# Designing an antibody Fv against ClpS

The target is the ATP-dependent Clp protease adapter protein ClpS from Rhizobiaceae.

Target sequence: MANDTTLKPTTKPKLERPKLYKVMLLNDDYTPREFVIMVLKAVFRMSEEAGYRVMMTAHKMGTSVVMVAAKDIAETKAQEAVDLAKAADFPLMFITEPEE

Starting Fv, numbered sequentially along each chain: VH: QVQLQESGPGLVKPSETLSLTCTVSGYSVSNYPLWNWIRQPFGKGLEWMGYILIEEFKAFNPSLKNRVTISRDTSKNQFSLKLSSVTAADTAVYYCARAKSPSSLDYWGQGTTVTVSS VL: DIQMTQSPSSLSASVGDRVTITCRASQDIRNRLNWYQQKPGKAPKLLIYYASNLQSGVPSRFSGSGSGTDYTFTISSLQPEDIATYFCQQAYGYLFTFGGGTKLEIK

Backbone model:
Amino acid sequence: MANDTTLKPTTKPKLERPKLYKVMLLNDDYTPREFVIMVLKAVFRMSEEAGYRVMMTAHKMGTSVVMVAAKDIAETKAQEAVDLAKAADFPLMFITEPEE
Amino acid sequence: QVQLQESGPGLVKPSETLSLTCTVSGYSVSNYPLWNWIRQPFGKGLEWMGYILIEEFKAFNPSLKNRVTISRDTSKNQFSLKLSSVTAADTAVYYCARAKSPSSLDYWGQGTTVTVSS
Amino acid sequence: DIQMTQSPSSLSASVGDRVTITCRASQDIRNRLNWYQQKPGKAPKLLIYYASNLQSGVPSRFSGSGSGTDYTFTISSLQPEDIATYFCQQAYGYLFTFGGGTKLEIK
């Protein structure tokens, strides 16, 4: 609907960028390194070298950031990875957190 | 009910490639269980050959020296085995099987005999 | 690679006997150990998964136990229909290995 902008100030709706979310890899002591790297390459499109660094960071720090994306993308990719791990009977886990 | 059925040639010449197909009914191969091939030489034990989860993740018995390829055709609800450069030592009954969580082989085909003969 | 040593390779027992078969893994496999029965001319059949869980439809005379590297399969009272070869299979990690099998005969 047209605004009555000639008679009073108008407030435009704020146009905000979508909030970004981190996908986090959690460390576990069972899932083989080969499987972890495969998931990082296949689901998150990492190089083998980058996947190795992410995996080692999760090993050392408990978690590692895998990607940053809009909420829907982050949640979809995290769920893809978790579902693949479940199918192979691994406890490998990815979660999402807001980036702030 | 889930059923698996092996098919393919029963006789293969040495040095050629053995090709088998497993047809799955009552369950979708795309539902991410592990789709396995196992073989058994006559009068001997079971030897796990490999599985496919997805095209990007397959696992193979290291003793088969990269001769094994496993693939799936989700449109036909099938998965397949290729074993290259066969010899008489590859004569066996070949089984396809599904592994469910926790990684146990709960459904097996009835087996198909493949003879490698010159 | 995880190697599985199954013993004995063959066993003869009478109906009603307790039968025990063992598998030893070359490393800790965290109970990821399954047992299969194969009757002559047939495909193997899953009996026990995750070391001790009985598969649906399997008689209660079959059981499994163990942990770490040492696992045991038991038939509490052998029946004539239990003539078969029994196999263990490890499922630790992403590679599978079968034990060598135990051929069980009656008498």

All structures and binding effects here are computational predictions that experiments would have to confirm.

## H:S101G/H:P102K

Both replacements lie in CDR-H3 (H: and L: mark the antibody's heavy and light chains, and unprefixed residues belong to ClpS). H:S101 hydrogen-bonds to D89, which H:P102 only grazes. Predicted binding is reduced, so the starting Fv remains the working design. The mutant has no reliable pose, but losing both a hydroxyl and a rigid proline may loosen the loop's hold on D89.

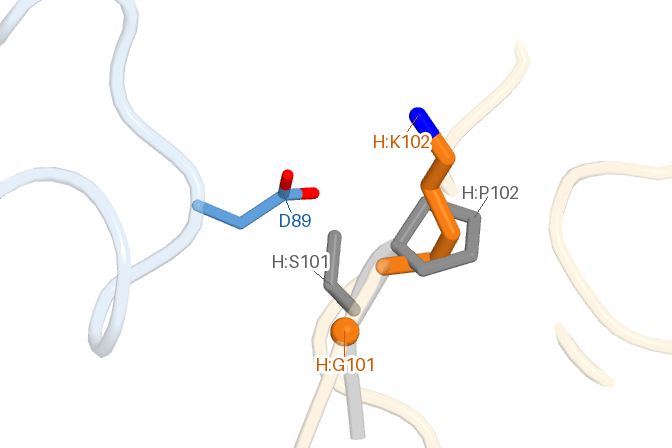
H:S101G/H:P102K beside D89, with old side chains in gray, new ones in orange and target residues in blue. Throughout, dashed lines are the polar contacts of just the one model drawn; a bond that most other predictions lack is treated as absent in the text.

## H:Y32K/L:Y50N

H:Y32 in CDR-H1 brushes D83 and A87, while L:Y50 in CDR-L2 has no lasting target contact. The modelled interface improves, and this mutant becomes the working design.

H:K32 only skims A87, and L:N50 makes no steady contact. Elsewhere, H:S103 gains a hydrogen bond to the A88 backbone, and L:R32 to the backbones of A88 and D89. The bonds from L:R32 and L:G93 to Y30 disappear, as does L:Y94's contact with P32. Removing two bulky rings may let the Fv settle toward A88 and D89, though neither replacement can be credited alone.

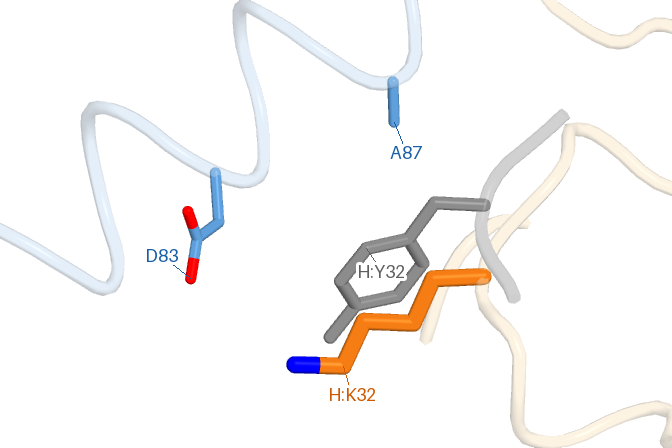
H:Y32K with target residues D83 and A87.

## H:L53W/H:I54Y

In CDR-H2, H:L53 rests against L84 and A87, and H:I54 against L84. The pair is predicted to diminish binding sharply and is dropped. No dependable pose emerges, possibly because two large aromatics cannot fit where aliphatic side chains lie close against a helix.

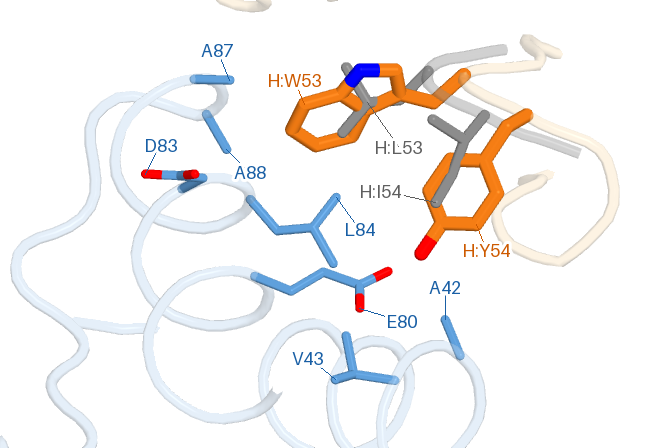
H:L53W/H:I54Y with the target surface around L84 and A87.

## H:E56L/H:S103G

H:E56 in CDR-H2 contacts A42, and H:S103 in CDR-H3 hydrogen-bonds to the A88 backbone. The result is a predicted loss, leaving the working design unchanged. H:L56 keeps A42 and reaches R45, but H:G103 has no steady contact. The extra packing may not repay the lost hydrogen bond, and leucine lacks glutamate's charge complementarity with R45.

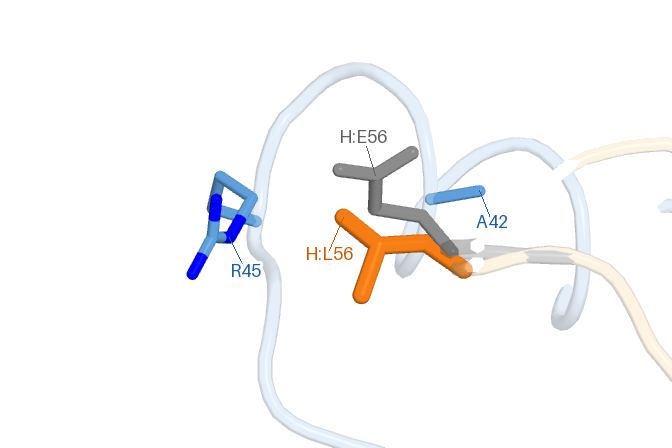
H:E56L with target residues A42 and R45.

## H:L53S/L:Y94F

H:L53 covers L84 and A87, while L:Y94 in CDR-L3 lies against the helical residues E34, F35 and M38. The modelled interface deteriorates severely, and the mutant is set aside. Its pose is uncertain. Serine offers little nonpolar surface to L84, and phenylalanine lacks the hydroxyl that could pair with E34, so either replacement could be responsible.

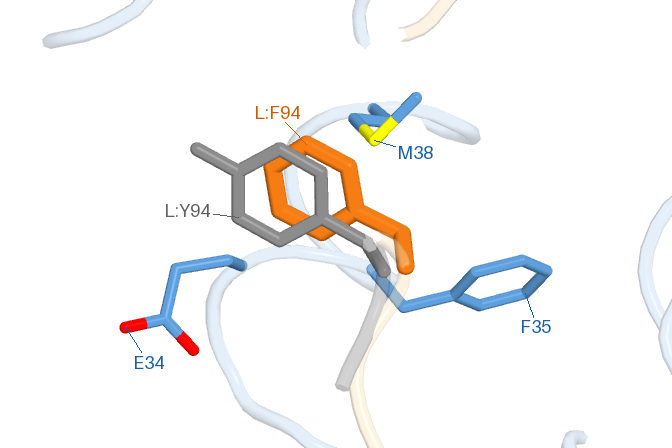
L:Y94F overlaid on the working design's pose, with E34, F35 and M38.

## H:I54L/H:F57L

H:I54 touches L84, and H:F57, also in CDR-H2, spans a hydrophobic patch of F35, M38, V39, A42 and L84. Together the replacements are predicted to be deleterious, and they are not kept.

H:L54 still meets L84, but H:L57 covers only F35, M38 and L84. L:R32 regains its bond to Y30 while losing F90, and both it and H:S103 let go of the A88 backbone. Reshaping both side chains at once appears to shift how the Fv sits.

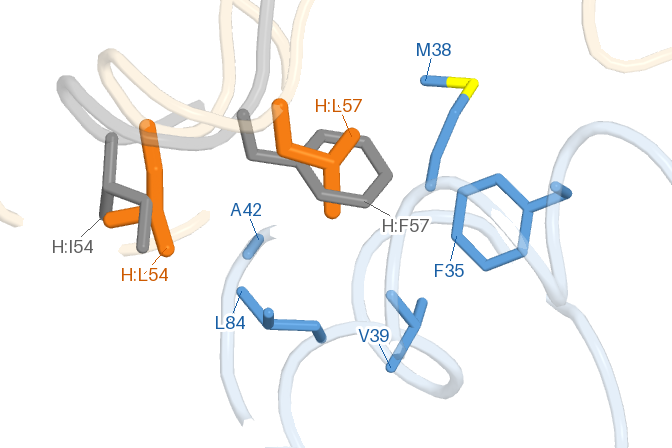
H:I54L/H:F57L with F35, M38, V39, A42 and L84.

## H:K58Y/L:Y94K

H:K58 in CDR-H2 makes only glancing contact with M38, whereas L:Y94 leans on E34, F35 and M38. A large predicted loss follows, and the working design stands. The mutant cannot be placed reliably. Lysine might pair with E34, but it is probably a poor substitute for a ring against F35 and M38.

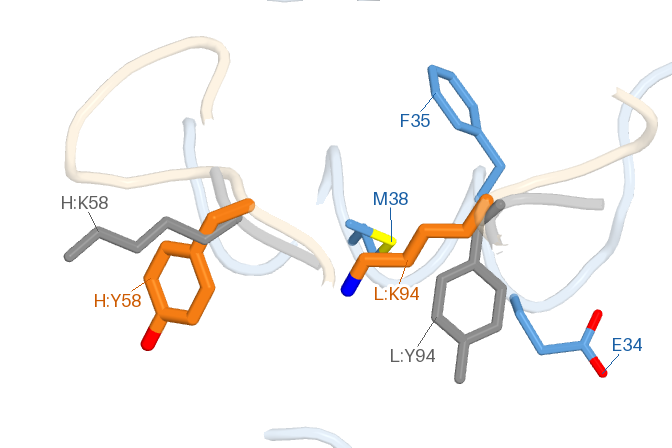
H:K58Y/L:Y94K overlaid on the working design's pose, with E34, F35 and M38.

## H:F57Y/H:S103T

H:F57 occupies the hydrophobic patch between F35 and L84, and H:S103 bonds to the A88 backbone. Predicted binding is greatly reduced, so neither replacement is retained. With no trustworthy pose, the cause is open: tyrosine may bury a hydroxyl among nonpolar residues, or threonine's methyl may crowd the approach to A88.

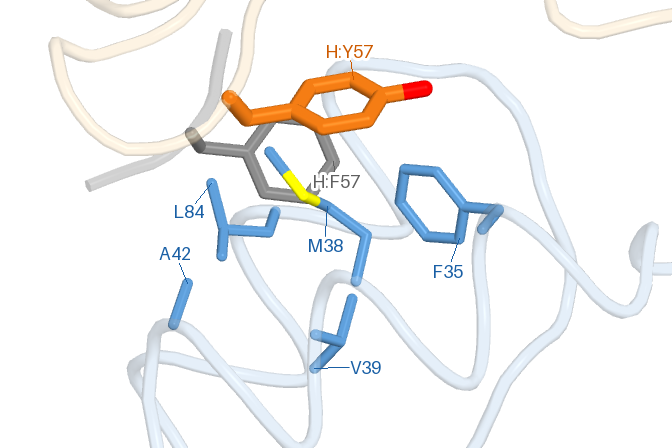
H:F57Y with F35, M38, V39, A42 and L84.

## L:R32I/L:Y92V

L:R32 in CDR-L1 contacts Y30, D89 and F90 and hydrogen-bonds to the A88 and D89 backbones. L:Y92 in CDR-L3 bonds to the Y30 backbone and touches Y30, P32 and F90. This mutant is predicted to be strongly deleterious and is discarded. It has no well-defined pose. Isoleucine cannot supply arginine's charge or hydrogen bonds, a plausible cause, although valine's share is unknown.

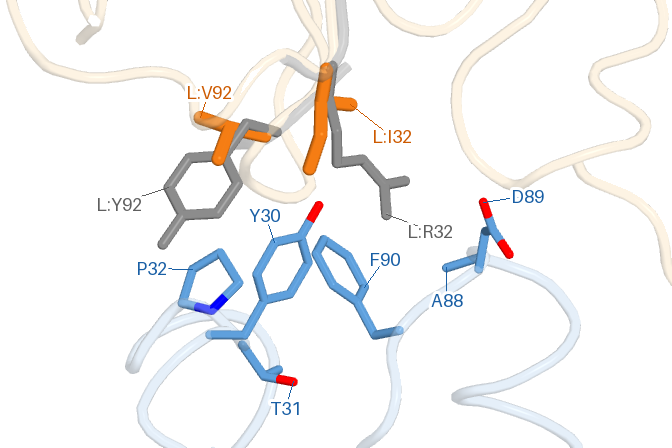
L:R32I/L:Y92V overlaid on the working design's pose, with Y30, P32, A88, D89 and F90.

## H:K32Q/H:E56W

H:K32 grazes A87, and H:E56 sits against A42. The modelled interface deteriorates markedly, so the working design is unchanged. No convincing pose is found. Tryptophan may be too bulky beside A42, and glutamine removes a positive charge from an Fv facing acidic residues.

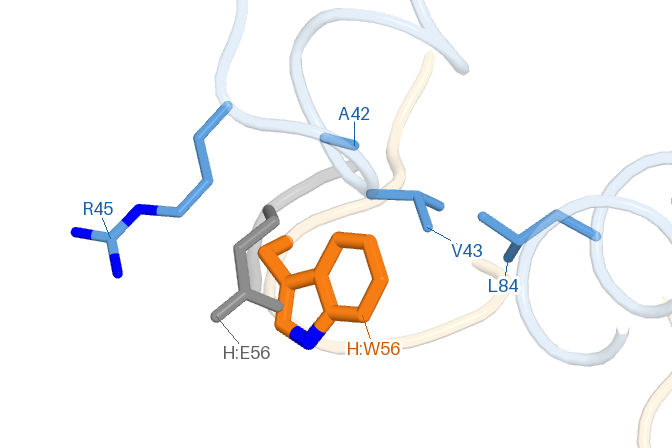
H:E56W with A42, V43, R45 and L84.

## H:P102H/L:R32F

H:P102 lies at the edge of D89, while L:R32 engages Y30, A88, D89 and F90. The replacements are predicted to diminish binding steeply and are not carried forward. The pose is again unresolved. Like isoleucine, phenylalanine cannot donate side-chain hydrogen bonds to A88 and D89, and losing the proline may also disturb CDR-H3.

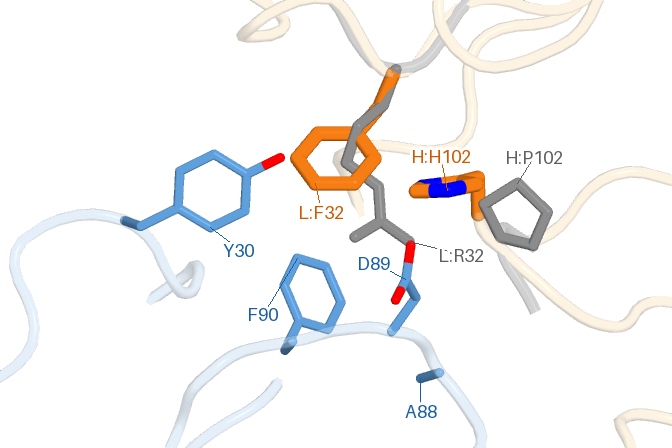
H:P102H/L:R32F overlaid on the working design's pose, with Y30, A88, D89 and F90.

## H:P33H/H:F57L

H:P33 in CDR-H1 has no consistent target contact, and H:F57 covers F35, M38, V39, A42 and L84. The combination is predicted to boost binding and becomes the working design.

H:H33 makes no steady contact either, but H:L57 now keeps the whole patch, unlike when paired with H:I54L. H:K32 gains packing against L84, and H:S103 bonds to D89 through both backbone and side chain. Leucine's fit therefore seems to depend on its surroundings, and replacing the proline may let CDR-H1 move closer.

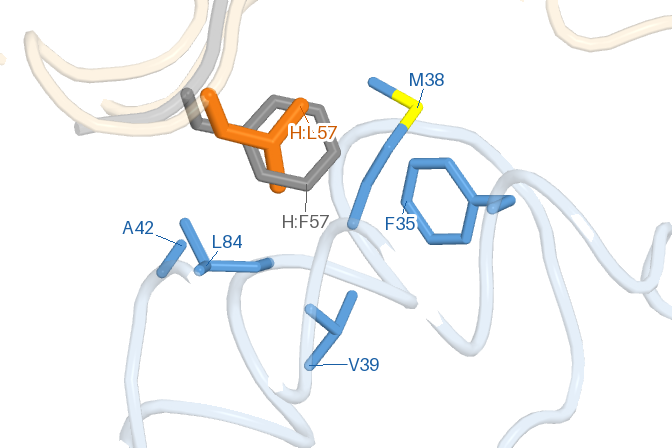
H:F57L with F35, M38, V39, A42 and L84.

## H:K32S/L:Y94H

H:K32 now lies against L84, and L:Y94 against E34, F35 and M38. Predicted binding is much reduced, and the mutant is dropped. H:S32 loses L84 and merely brushes A87, presumably because it is too short. L:H94 keeps tyrosine's partners, so its contacts do not explain the loss, though a smaller, more polar ring may cover them less well.

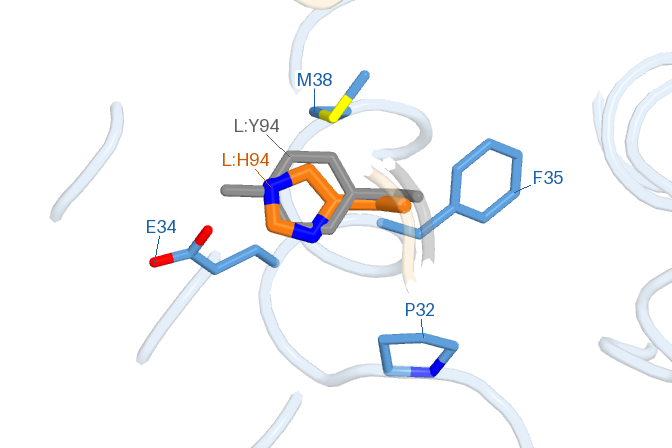
L:Y94H with P32, E34, F35 and M38.

## H:L57S/L:R32K

H:L57 fills the hydrophobic patch, while L:R32 contacts Y30 and D89, hydrogen-bonding to Y30 and the D89 backbone. The outcome is a large predicted loss, and the working design stays.

H:S57 retains only M38, and L:K32 only a salt bridge with D89. L:Y94 picks up P32 and F90, but H:L53 loses A87, and H:S101 and H:S103 lose side-chain bonds to D89. Serine probably leaves the patch underfilled, while lysine preserves arginine's charge without its hydrogen-bond network.

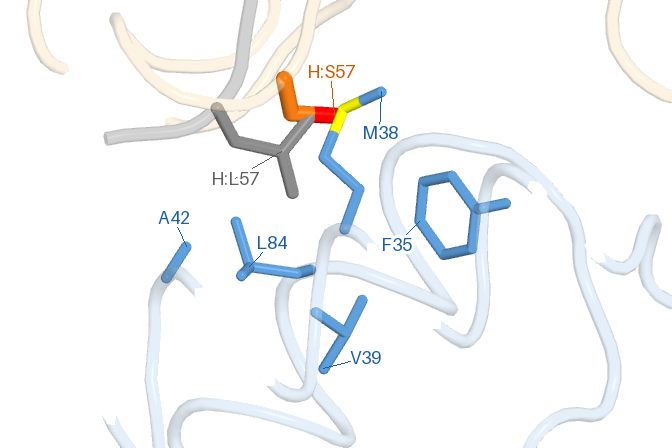
H:L57S with F35, M38, V39, A42 and L84.

## H:S104T/L:Y92G

H:S104 in CDR-H3 has no stable target contact, while L:Y92 rests on Y30 and bonds to its backbone. This mutant is predicted to be beneficial and becomes the working design.

H:T104 still makes no steady contact, and L:G92 only grazes F90. L:R32 trades its Y30 hydrogen bond for a salt bridge with D89, L:Y94 gains P32, and H:S103 loses its bonds to D89. Removing the ring may give the neighbouring light-chain residues room to fit better, though threonine could also contribute.

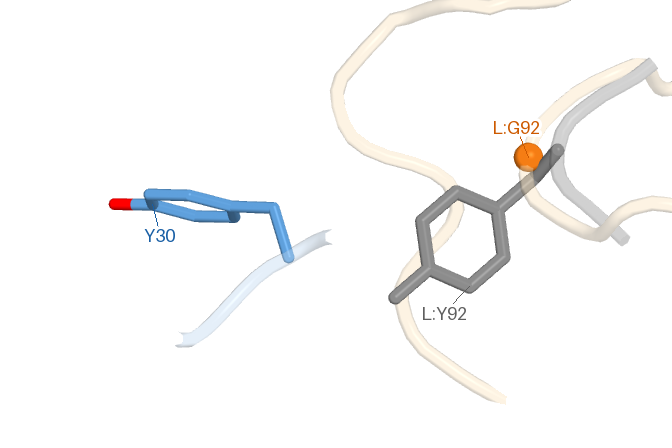
L:Y92G with target residue Y30.

## What ClpS wants from a binder

The best design carries H:Y32K/H:P33H/H:F57L/H:S104T/L:Y50N/L:Y92G. Its interface is confidently modelled, and its predicted binding is greatly improved over the start.

Final sequence: VH: QVQLQESGPGLVKPSETLSLTCTVSGYSVSNKHLWNWIRQPFGKGLEWMGYILIEELKAFNPSLKNRVTISRDTSKNQFSLKLSSVTAADTAVYYCARAKSPSTLDYWGQGTTVTVSS VL: DIQMTQSPSSLSASVGDRVTITCRASQDIRNRLNWYQQKPGKAPKLLIYNASNLQSGVPSRFSGSGSGTDYTFTISSLQPEDIATYFCQQAGGYLFTFGGGTKLEIK

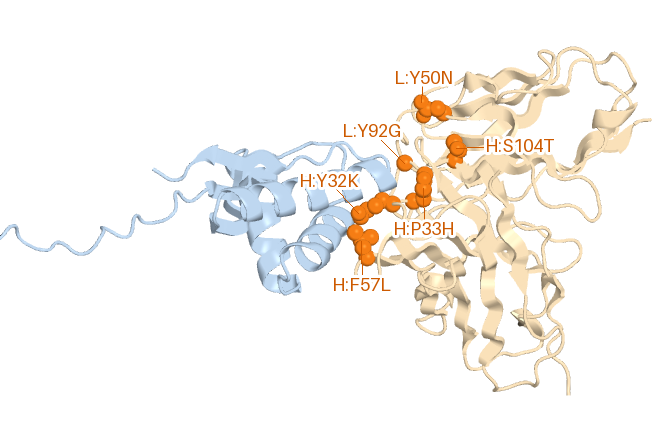
The final complex, with ClpS in pale blue, the Fv in pale orange and side chains that differ from the start as orange spheres.

Because every mutant pairs two replacements, preferences at single positions are inferences.

On the helical surface, the predictions favor medium-sized nonpolar side chains: H:L57 across F35, M38, V39, A42 and L84, with H:L53 and H:I54 against L84 and H:L34 against A88. The long H:K32 also reaches L84, and H:E56 borders A42. Tyrosine is favored at L:94, where it spans P32, E34, F35, M38 and F90.

At the D89 loop, the predictions favor hydrogen-bond donors. L:R32 combines a salt bridge to D89 with bonds to the A88 and D89 backbones, and H:S101 adds another bond to D89. L:R30 covers Y30, while the ring at L:92 appears dispensable.

The changes to avoid, judging by the predicted losses, are bulky aromatics at H:53, H:54 or H:56, serine at H:53, hydroxyl-bearing residues at H:57, and replacement of L:R32, L:Y94, H:K32 or H:S101 through H:S103.